# Shaping a nanobody against a STAS/SEC14 domain protein

The target is a STAS/SEC14 domain-containing protein from Chondromyces apiculatus.

Target sequence: MSGQVQIGRHLFAVEPPDVIRVVLHGDLSAEELRETLTFERILAAESGRVLLMLDASDLGHVGSEARKAINETTDIPFRGYAVYGASFHARLIFNMMILVRKLLMKGEEVPAIFCATEAEARRWIEARRVALDGGERIR

Starting nanobody, numbered sequentially along its chain: DVQLQASGGGSVQAGGSLRLSCVASQNIDDLLGMGWYRQVPGSQRERVALIMPKSTFYAGSVEGRFTISRDNAKNSIYLQMNNLKPEDSAVYYCRAFGKGSYWGQGTQVTVSS

Structure prediction before any mutation:
Amino acid sequence: MSGQVQIGRHLFAVEPPDVIRVVLHGDLSAEELRETLTFERILAAESGRVLLMLDASDLGHVGSEARKAINETTDIPFRGYAVYGASFHARLIFNMMILVRKLLMKGEEVPAIFCATEAEARRWIEARRVALDGGERIR
Amino acid sequence: DVQLQASGGGSVQAGGSLRLSCVASQNIDDLLGMGWYRQVPGSQRERVALIMPKSTFYAGSVEGRFTISRDNAKNSIYLQMNNLKPEDSAVYYCRAFGKGSYWGQGTQVTVSS
């Protein structure tokens, strides 16, 4: 049985074995982001990888200190990002953070999708999981 | 390297309470987090509760009945288990997250109807 945690106004649920569903509400502070990274590290210790499914439809401001926290993510085995409902500005912020992380990881890319709906994001996550299980194994 | 010693298990009737304790060998302020897991024979260990710097997590089956807490001065975490049910019977394990992941030895909890 999965449970959830609230960090600030943001909600996090585990969908076993490896998906974290995130519902963002309002502004995302650096403190809140760092706590989410801690939660993601703990869950990665259970599964060996993390797939993020993010509802960004109610995301507010993401300040510069929060955006800089991307430097703290290189130890988390992210293997896919599915973002749905993002505004134009939120999409730009997420794309920038993804690019910075890719550069910190020496060009290793984590596949990502920006889409309109939860259903689209879930289909993408399922396809991503099939690809990972079929040939993109992590040593 | 983190060594963990769990205690406080035992037998109790349904509706009763138990409090588990876990003592860590190093300062728990330096850890990413700690938690309690449980296992029944033939199953994988399941996450029961986690404690992180600013937040806690509970499995849905225990939310409202179990409370995880931390005492940094004693390098310890606790699991207060109230309104226990037979399905809570399991071996309970303390786990710490730092540079790696570390397990304590289990403590048996048995809840009779």
């Amino acid at each position: 049985m999965s449970g959830q945690v609230q960090i600030g106004r943001h909600l996090f649920a585990v969908e076993p074995p490896d998906v974290i569903r995130v519902v963002l509400h309002g502004d995302l502070s650096a403190e809140e982001l760092r706590e989410t990274l801690t939660f993601e590290r703990i869950l990665a210790a259970e599964s060996g990888r993390v797939l993020l499914m993010l509802d960004a439809s109610d995301l507010g401001h993401v300040g510069s200190e929060a955006r800089k926290a991307i430097n703290e993510t290189t130890d988390i085995p992210f293997r896919g990002y599915a973002v749905y409902g993002a505004s134009f500005h939120a999409r730009l912020i997420f794309n920038m953070m993804i690019l910075v992380r890719k550069l910190l990881m020496k060009g290793e890319e984590v596949p990502a999708i920006f889409c309109a709906t939860e259903a689209e994001a879930r289909r993408w996550i399922e396809a991503r999981r099939v690809a990972l299980d079929g040939g993109e194994r992590i040593r | 390297d983190v060594q963990l010693q769990a205690s406080g298990g035992g037998s109790v009737q349904a509706g009763g309470s138990l409090r588990l304790s876990c003592v860590a060998s190093q300062n728990i302020d330096d850890l990413l987090g700690m938690g309690w897991y449980r296992q029944v024979p033939g199953s994988q260990r399941e996450r029961v509760a986690l404690i992180m710097p600013k937040s806690t997590f509970y499995a849905g089956s225990v939310e409202g009945r179990f409370t995880i807490s931390r005492d940094n001065a004693k390098n310890s975490i606790y699991l207060q288990m109230n309104n226990l049910k037979p399905e809570d019977s399991a071996v309970y394990y303390c786990r710490a997250f730092g540079k790696g992941s570390y397990w304590g030895q289990g403590t048996q909890v048995t809840v009779s109807s």

The structures and binding effects here are a prediction model's presumably reasonable guesses, and none has been measured.

## CDR2 and the surface around target Glu35

What does Leu32Met/Ser55Met/Thr56Asp do to the starting nanobody?

It is predicted to be very harmful. Originally, Leu32 in CDR1 rests against target Arg41, while in CDR2 Ser55 hydrogen-bonds to target Glu35 through both side chain and backbone, and Thr56 grazes target Val5. The variant cannot be placed reliably. Losing the serine hydroxyl or adding an acid near Glu35 might be responsible.

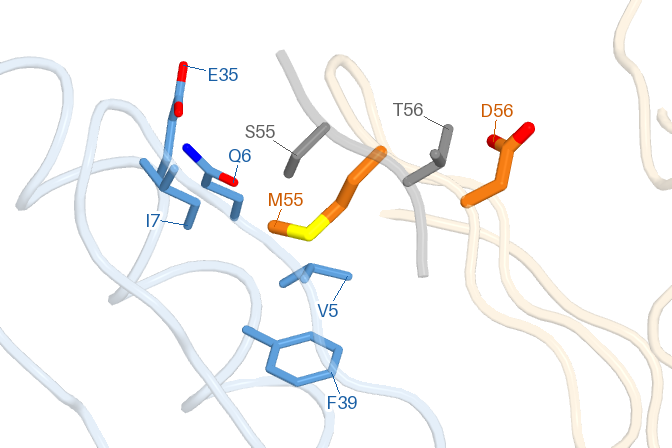
Ser55Met/Thr56Asp near target Val5, Glu35 and Phe39, with old side chains gray, new ones orange and target residues blue. Each close-up shows one of several predicted models, with close polar atoms joined by dashes; some don't hold up in repeat predictions, and the text doesn't count them.

How does the starting design respond to Pro53Arg/Thr56Val?

Predicted affinity rises, and this variant becomes the incumbent, the design that the next step builds on and is compared with. Pro53 brushed target Glu35 and Thr38, whereas arginine brushes only Glu35. Val56 lightly touches target Gln4 as well as Val5. Such faint contacts explain little, though a positive charge near Glu35 may help.

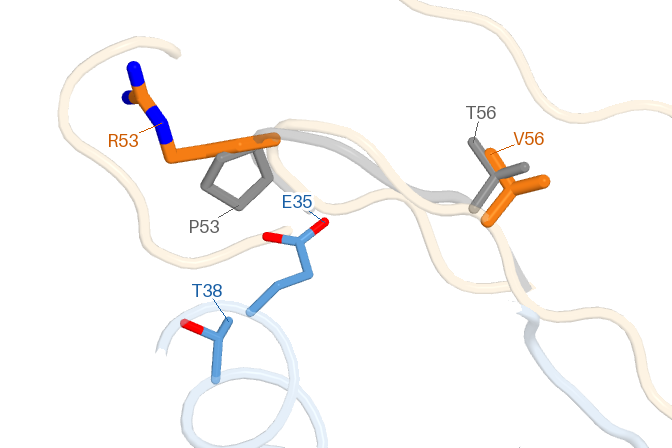
Pro53Arg/Thr56Val with target Glu35 and Thr38.

What follows from Lys54Ser/Phe57His in CDR2?

Computed binding goes down. Ser54 gains a hydrogen bond to target Glu35 but gives up lysine's salt bridge with target Glu31. Phe57 lay against target Gly3, Gln4 and Phe39; histidine trades Gln4 for Val5 and hydrogen-bonds to the Gly3 backbone. The new bonds apparently cannot make up for the lost charge pair, the more polar ring, or both.

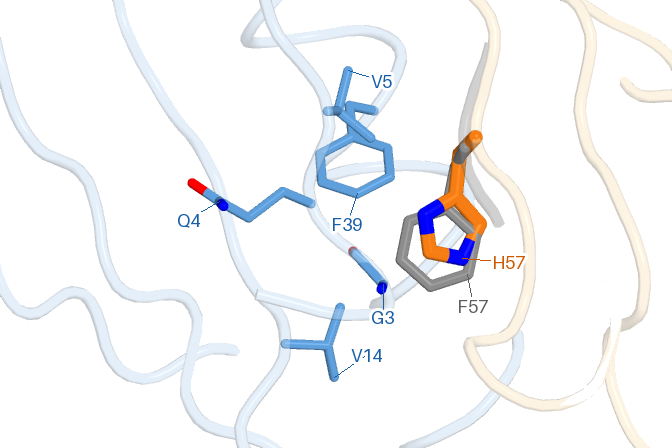
Phe57His beside target Gly3, Gln4, Val5 and Phe39.

How does Leu32Lys/Leu50Tyr/Ser55Lys compare with the incumbent?

This step is expected to reduce affinity sharply, and it yields no dependable model of the complex. Lys32 brings a positive charge to a position near target Arg41, Tyr50 adds bulk where leucine fitted against target Phe39 and Ile42, and Lys55 removes the hydroxyl beside target Glu35. Any of these could contribute.

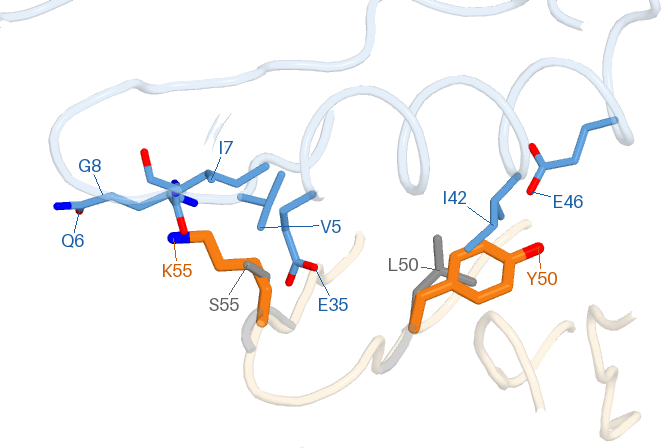
Ser55Lys/Leu50Tyr laid onto the incumbent's pose, with target Val5, Gln6, Glu35 and Ile42.

What happens with Ser55Lys/Tyr58Phe?

The pair is predicted to be strongly deleterious. Lys55 might seem a natural partner for target Glu35, yet it lies against target Val5 and hydrogen-bonds to the Gln6 backbone, abandoning serine's bonds to Glu35. Nanobody Lys54 loses its backbone bond to Glu35 too. Position 58, previously skimming target Gly3 and Gln4, gains a backbone bond to Ser2, but the loosened hold on Glu35 probably matters more.

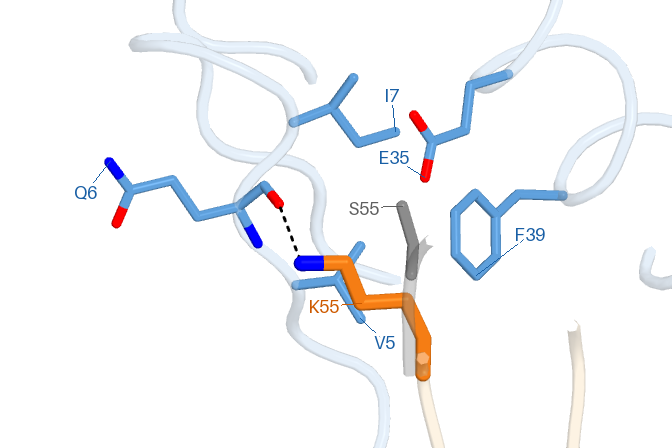
Ser55Lys among target Val5, Gln6 and Glu35.

## The hydrophobic patch around target Phe39

What is the effect of Lys54Arg/Phe57Ile?

Predicted affinity falls steeply. Arg54 keeps the salt bridge with target Glu31 and the backbone bond to Glu35. Ile57 still meets target Gly3 and Phe39, exchanging Gln4 for Val5. Elsewhere, nanobody Leu50 loses target Phe39 and framework Arg47 loses target Leu43. Isoleucine's branching near the backbone may fit poorly, but these modest changes do not fully explain so large a drop.

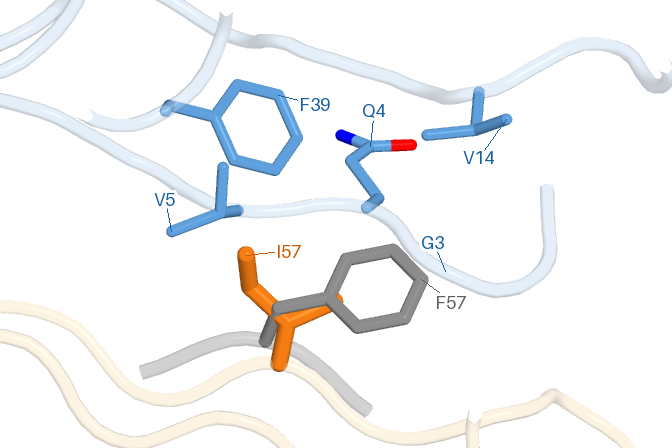
Phe57Ile with target Gly3, Gln4, Val5 and Phe39.

Where does Met52Leu/Arg53Pro lead?

It is predicted to be harmful. Met52 in CDR2 spans target Thr38, Phe39 and Ile42, while the shorter leucine meets Glu35 and Phe39 and no longer reaches Ile42. Pro53 grazes target Glu35 as arginine did, but without the charge. Reduced hydrophobic reach and a lost attraction are both plausible costs.

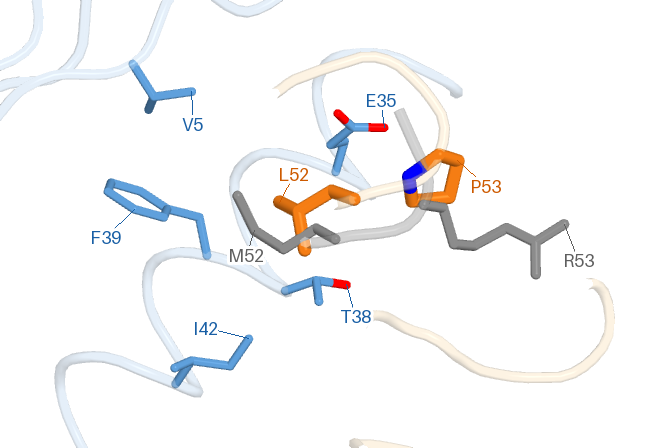
Met52Leu/Arg53Pro near target Glu35, Thr38, Phe39 and Ile42.

What comes of Met52Phe/Phe57Leu/Phe97Glu?

The combination is expected to enhance affinity and becomes the incumbent. The nanobody settles into a different position, with Phe52 keeping target Phe39 and Ile42 and adding the strand residues Val5 and Ile7. Leu57 now lies against target Met1, Ser2, Gly3, Val5, Val14 and Phe39. In CDR3, Glu97 touches target Ile42, as phenylalanine did.

Nanobody Leu32 gains target Glu35 and Thr38, while framework Tyr37 loses its hydrogen bond to target Glu46. Broader burial of nonpolar surface probably drives the gain, though no single mutation can take the credit.

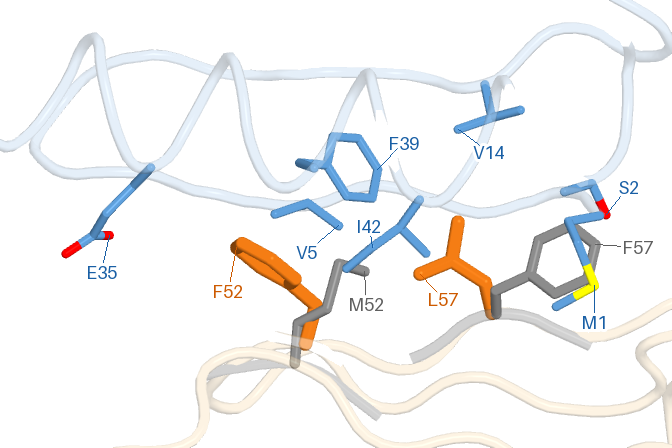
Phe57Leu/Met52Phe with target Met1, Val5, Val14, Phe39 and Ile42, the old binder laid onto the new pose.

## CDR3 and CDR2 along the target helix

How does the incumbent take Arg53Pro/Val56Ser/Glu97Phe?

Computed binding goes down drastically, and the model finds no trustworthy docking. In the incumbent, Arg53 now forms a salt bridge with target Glu35, which proline cannot make. Val56 only skims target Gly3, and Glu97 lies against target Ile42. The missing salt bridge is a likely cause, although phenylalanine at 97 may also suit the new orientation poorly.

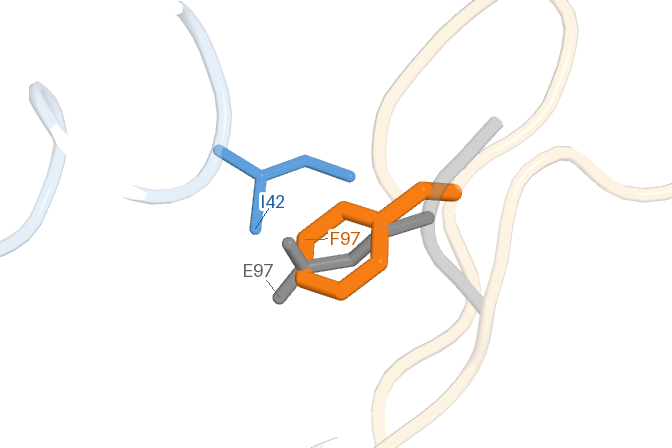
Glu97Phe beside target Ile42, with the variant laid onto the incumbent's pose.

What does Val56Ala/Gly98Leu do?

This step is predicted to be beneficial, and both mutations are carried forward. Ala56 gives up a faint touch on target Gly3 and makes no consistent contact. In CDR3, Gly98 merely brushed target Thr38, whereas leucine nestles against Arg41 and Ile42. Arginine's stem offers nonpolar surface much as isoleucine does, so the added packing is the likelier source of the gain.

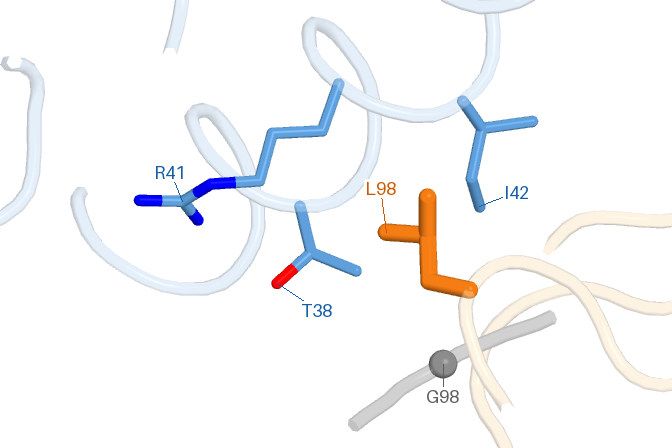
Gly98Leu with target Thr38, Arg41 and Ile42, the old binder laid onto the new pose.

## CDR2 between the target's N terminus and helix

How does Leu57Asn/Tyr58Leu fare?

Predicted affinity falls a long way, and the binding geometry becomes uncertain. Leu57 occupied a largely nonpolar site lined by target Met1, Val5, Val14 and Phe39, where asparagine's amide would probably lack bonding partners. Tyr58 shared a backbone-to-backbone hydrogen bond with target Ser2. Leucine could in principle keep that bond, so position 57 is the stronger suspect.

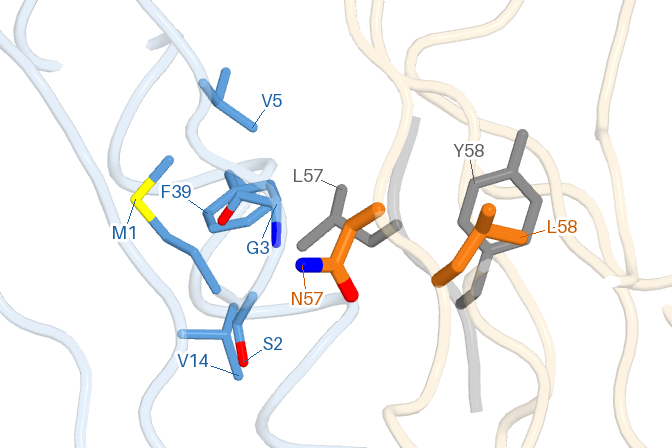
Leu57Asn/Tyr58Leu among target Met1, Ser2, Val5, Val14 and Phe39.

What is the result of Phe52Leu/Arg53His/Tyr58His?

It is expected to reduce affinity. Leu52 keeps target Thr38 and Phe39 and adds Glu35, but loses Val5, Ile7 and Ile42. His53 forfeits the salt bridge to target Glu35, and His58 only skims target Ser2, Gly3 and Gln4, without the backbone bond. The nanobody moves, restoring its Tyr37 bond to target Glu46, but this seems too little compensation.

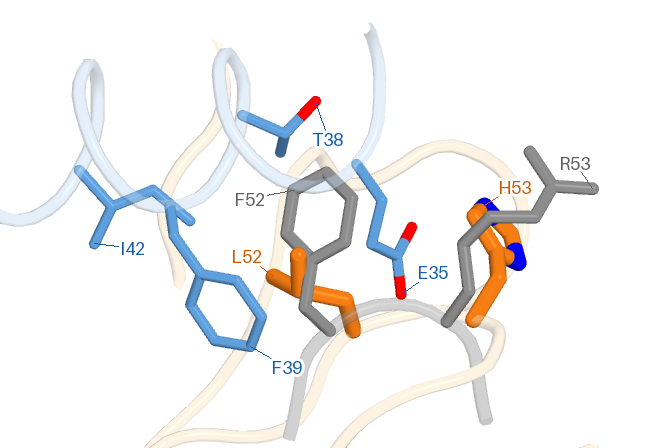
Phe52Leu/Arg53His with target Glu35, Thr38, Phe39 and Ile42, the old binder laid onto the new pose.

And what about Phe52Leu/Arg53Pro?

The pair is predicted to be severely deleterious. Leu52 again loses target Val5, Ile7 and Ile42, Pro53 makes no lasting contact, and the same framework contacts return as the nanobody shifts. With Tyr58 untouched, this suggests that Phe52, Arg53 or both hold the incumbent's orientation. The contacts do not show why this drop exceeds the previous one.

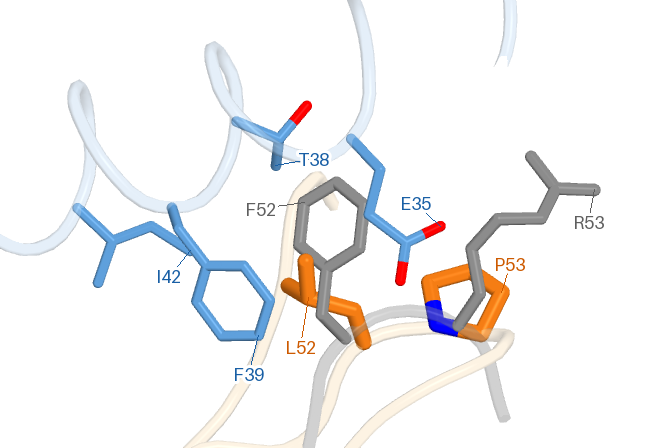
Phe52Leu/Arg53Pro with target Glu35, Thr38, Phe39 and Ile42, the old binder laid onto the new pose.

## Around target Met1, Thr38 and Ile42

What does Ala59Leu/Leu98Ala bring?

Computed binding goes down markedly, with no credible placement on the target. Alanine at 98 is probably too short to cover target Arg41 and Ile42 as leucine did. Ala59 in CDR2 only grazed target Met1, and leucine there might also crowd the target's N terminus.

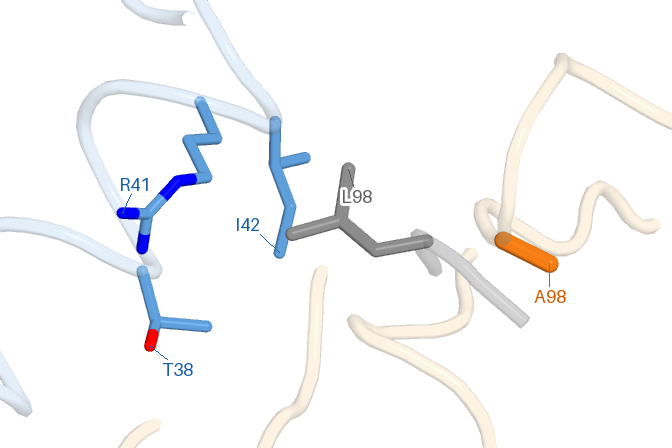
Leu98Ala beside target Thr38, Arg41 and Ile42.

How does Leu32Ser/Gly33Asn in CDR1 turn out?

It is predicted to be very harmful, leaving the model unsure how the two proteins meet. Serine would remove most of the bulk that Leu32 set against target Glu35 and Thr38. Gly33 sat just within reach of target Ile42, where a polar side chain may not fit.

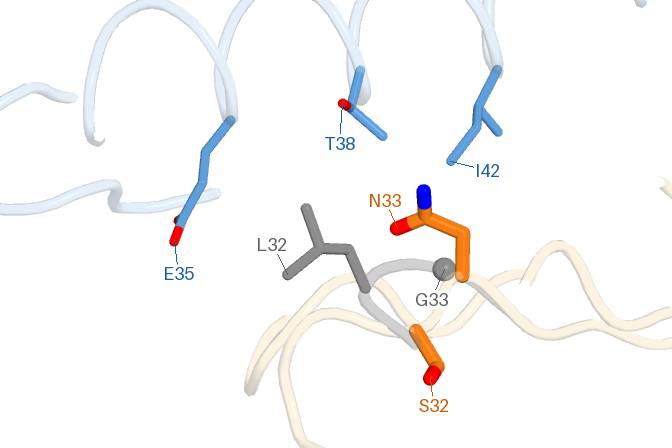
Leu32Ser/Gly33Asn laid onto the incumbent's pose, with target Glu35, Thr38 and Ile42.

## What this target wants

The best design carries Met52Phe/Pro53Arg/Thr56Ala/Phe57Leu/Phe97Glu/Gly98Leu. Its interface is modelled with confidence, and its predicted binding is far better than that of the starting nanobody.

Its sequence: DVQLQASGGGSVQAGGSLRLSCVASQNIDDLLGMGWYRQVPGSQRERVALIFRKSALYAGSVEGRFTISRDNAKNSIYLQMNNLKPEDSAVYYCRAELKGSYWGQGTQVTVSS

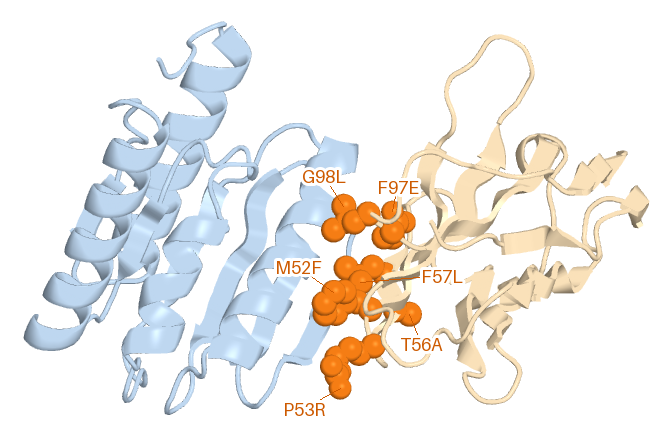
The whole final complex, with the target pale blue, the nanobody pale orange and side chains that differ from the start as orange spheres.

The predictions favor hydrophobic coverage of the target's helix around Phe39 and Ile42 and of the neighboring strands. Nanobody Phe52 bridges from that helix to Val5 and Ile7, while Leu57 fills the site by Met1, Val14 and Phe39. Leu98 covers target Arg41 and Ile42, Leu50 and Glu97 also touch Ile42, and Leu32 rests on Glu35 and Thr38.

Around this core, the predictions favor positive charges facing the target's acids, with nanobody Arg53 paired to Glu35 and framework Arg47 to Glu46. A backbone hydrogen bond from nanobody Tyr58 holds target Ser2, and position 56 can stay small.

They disfavor variants with leucine at 52, proline or histidine at 53, long side chains at 55, isoleucine or polar residues at 57, alanine at 98, or a replacement for Leu32. Every step combined mutations, so these preferences for individual positions remain inferences.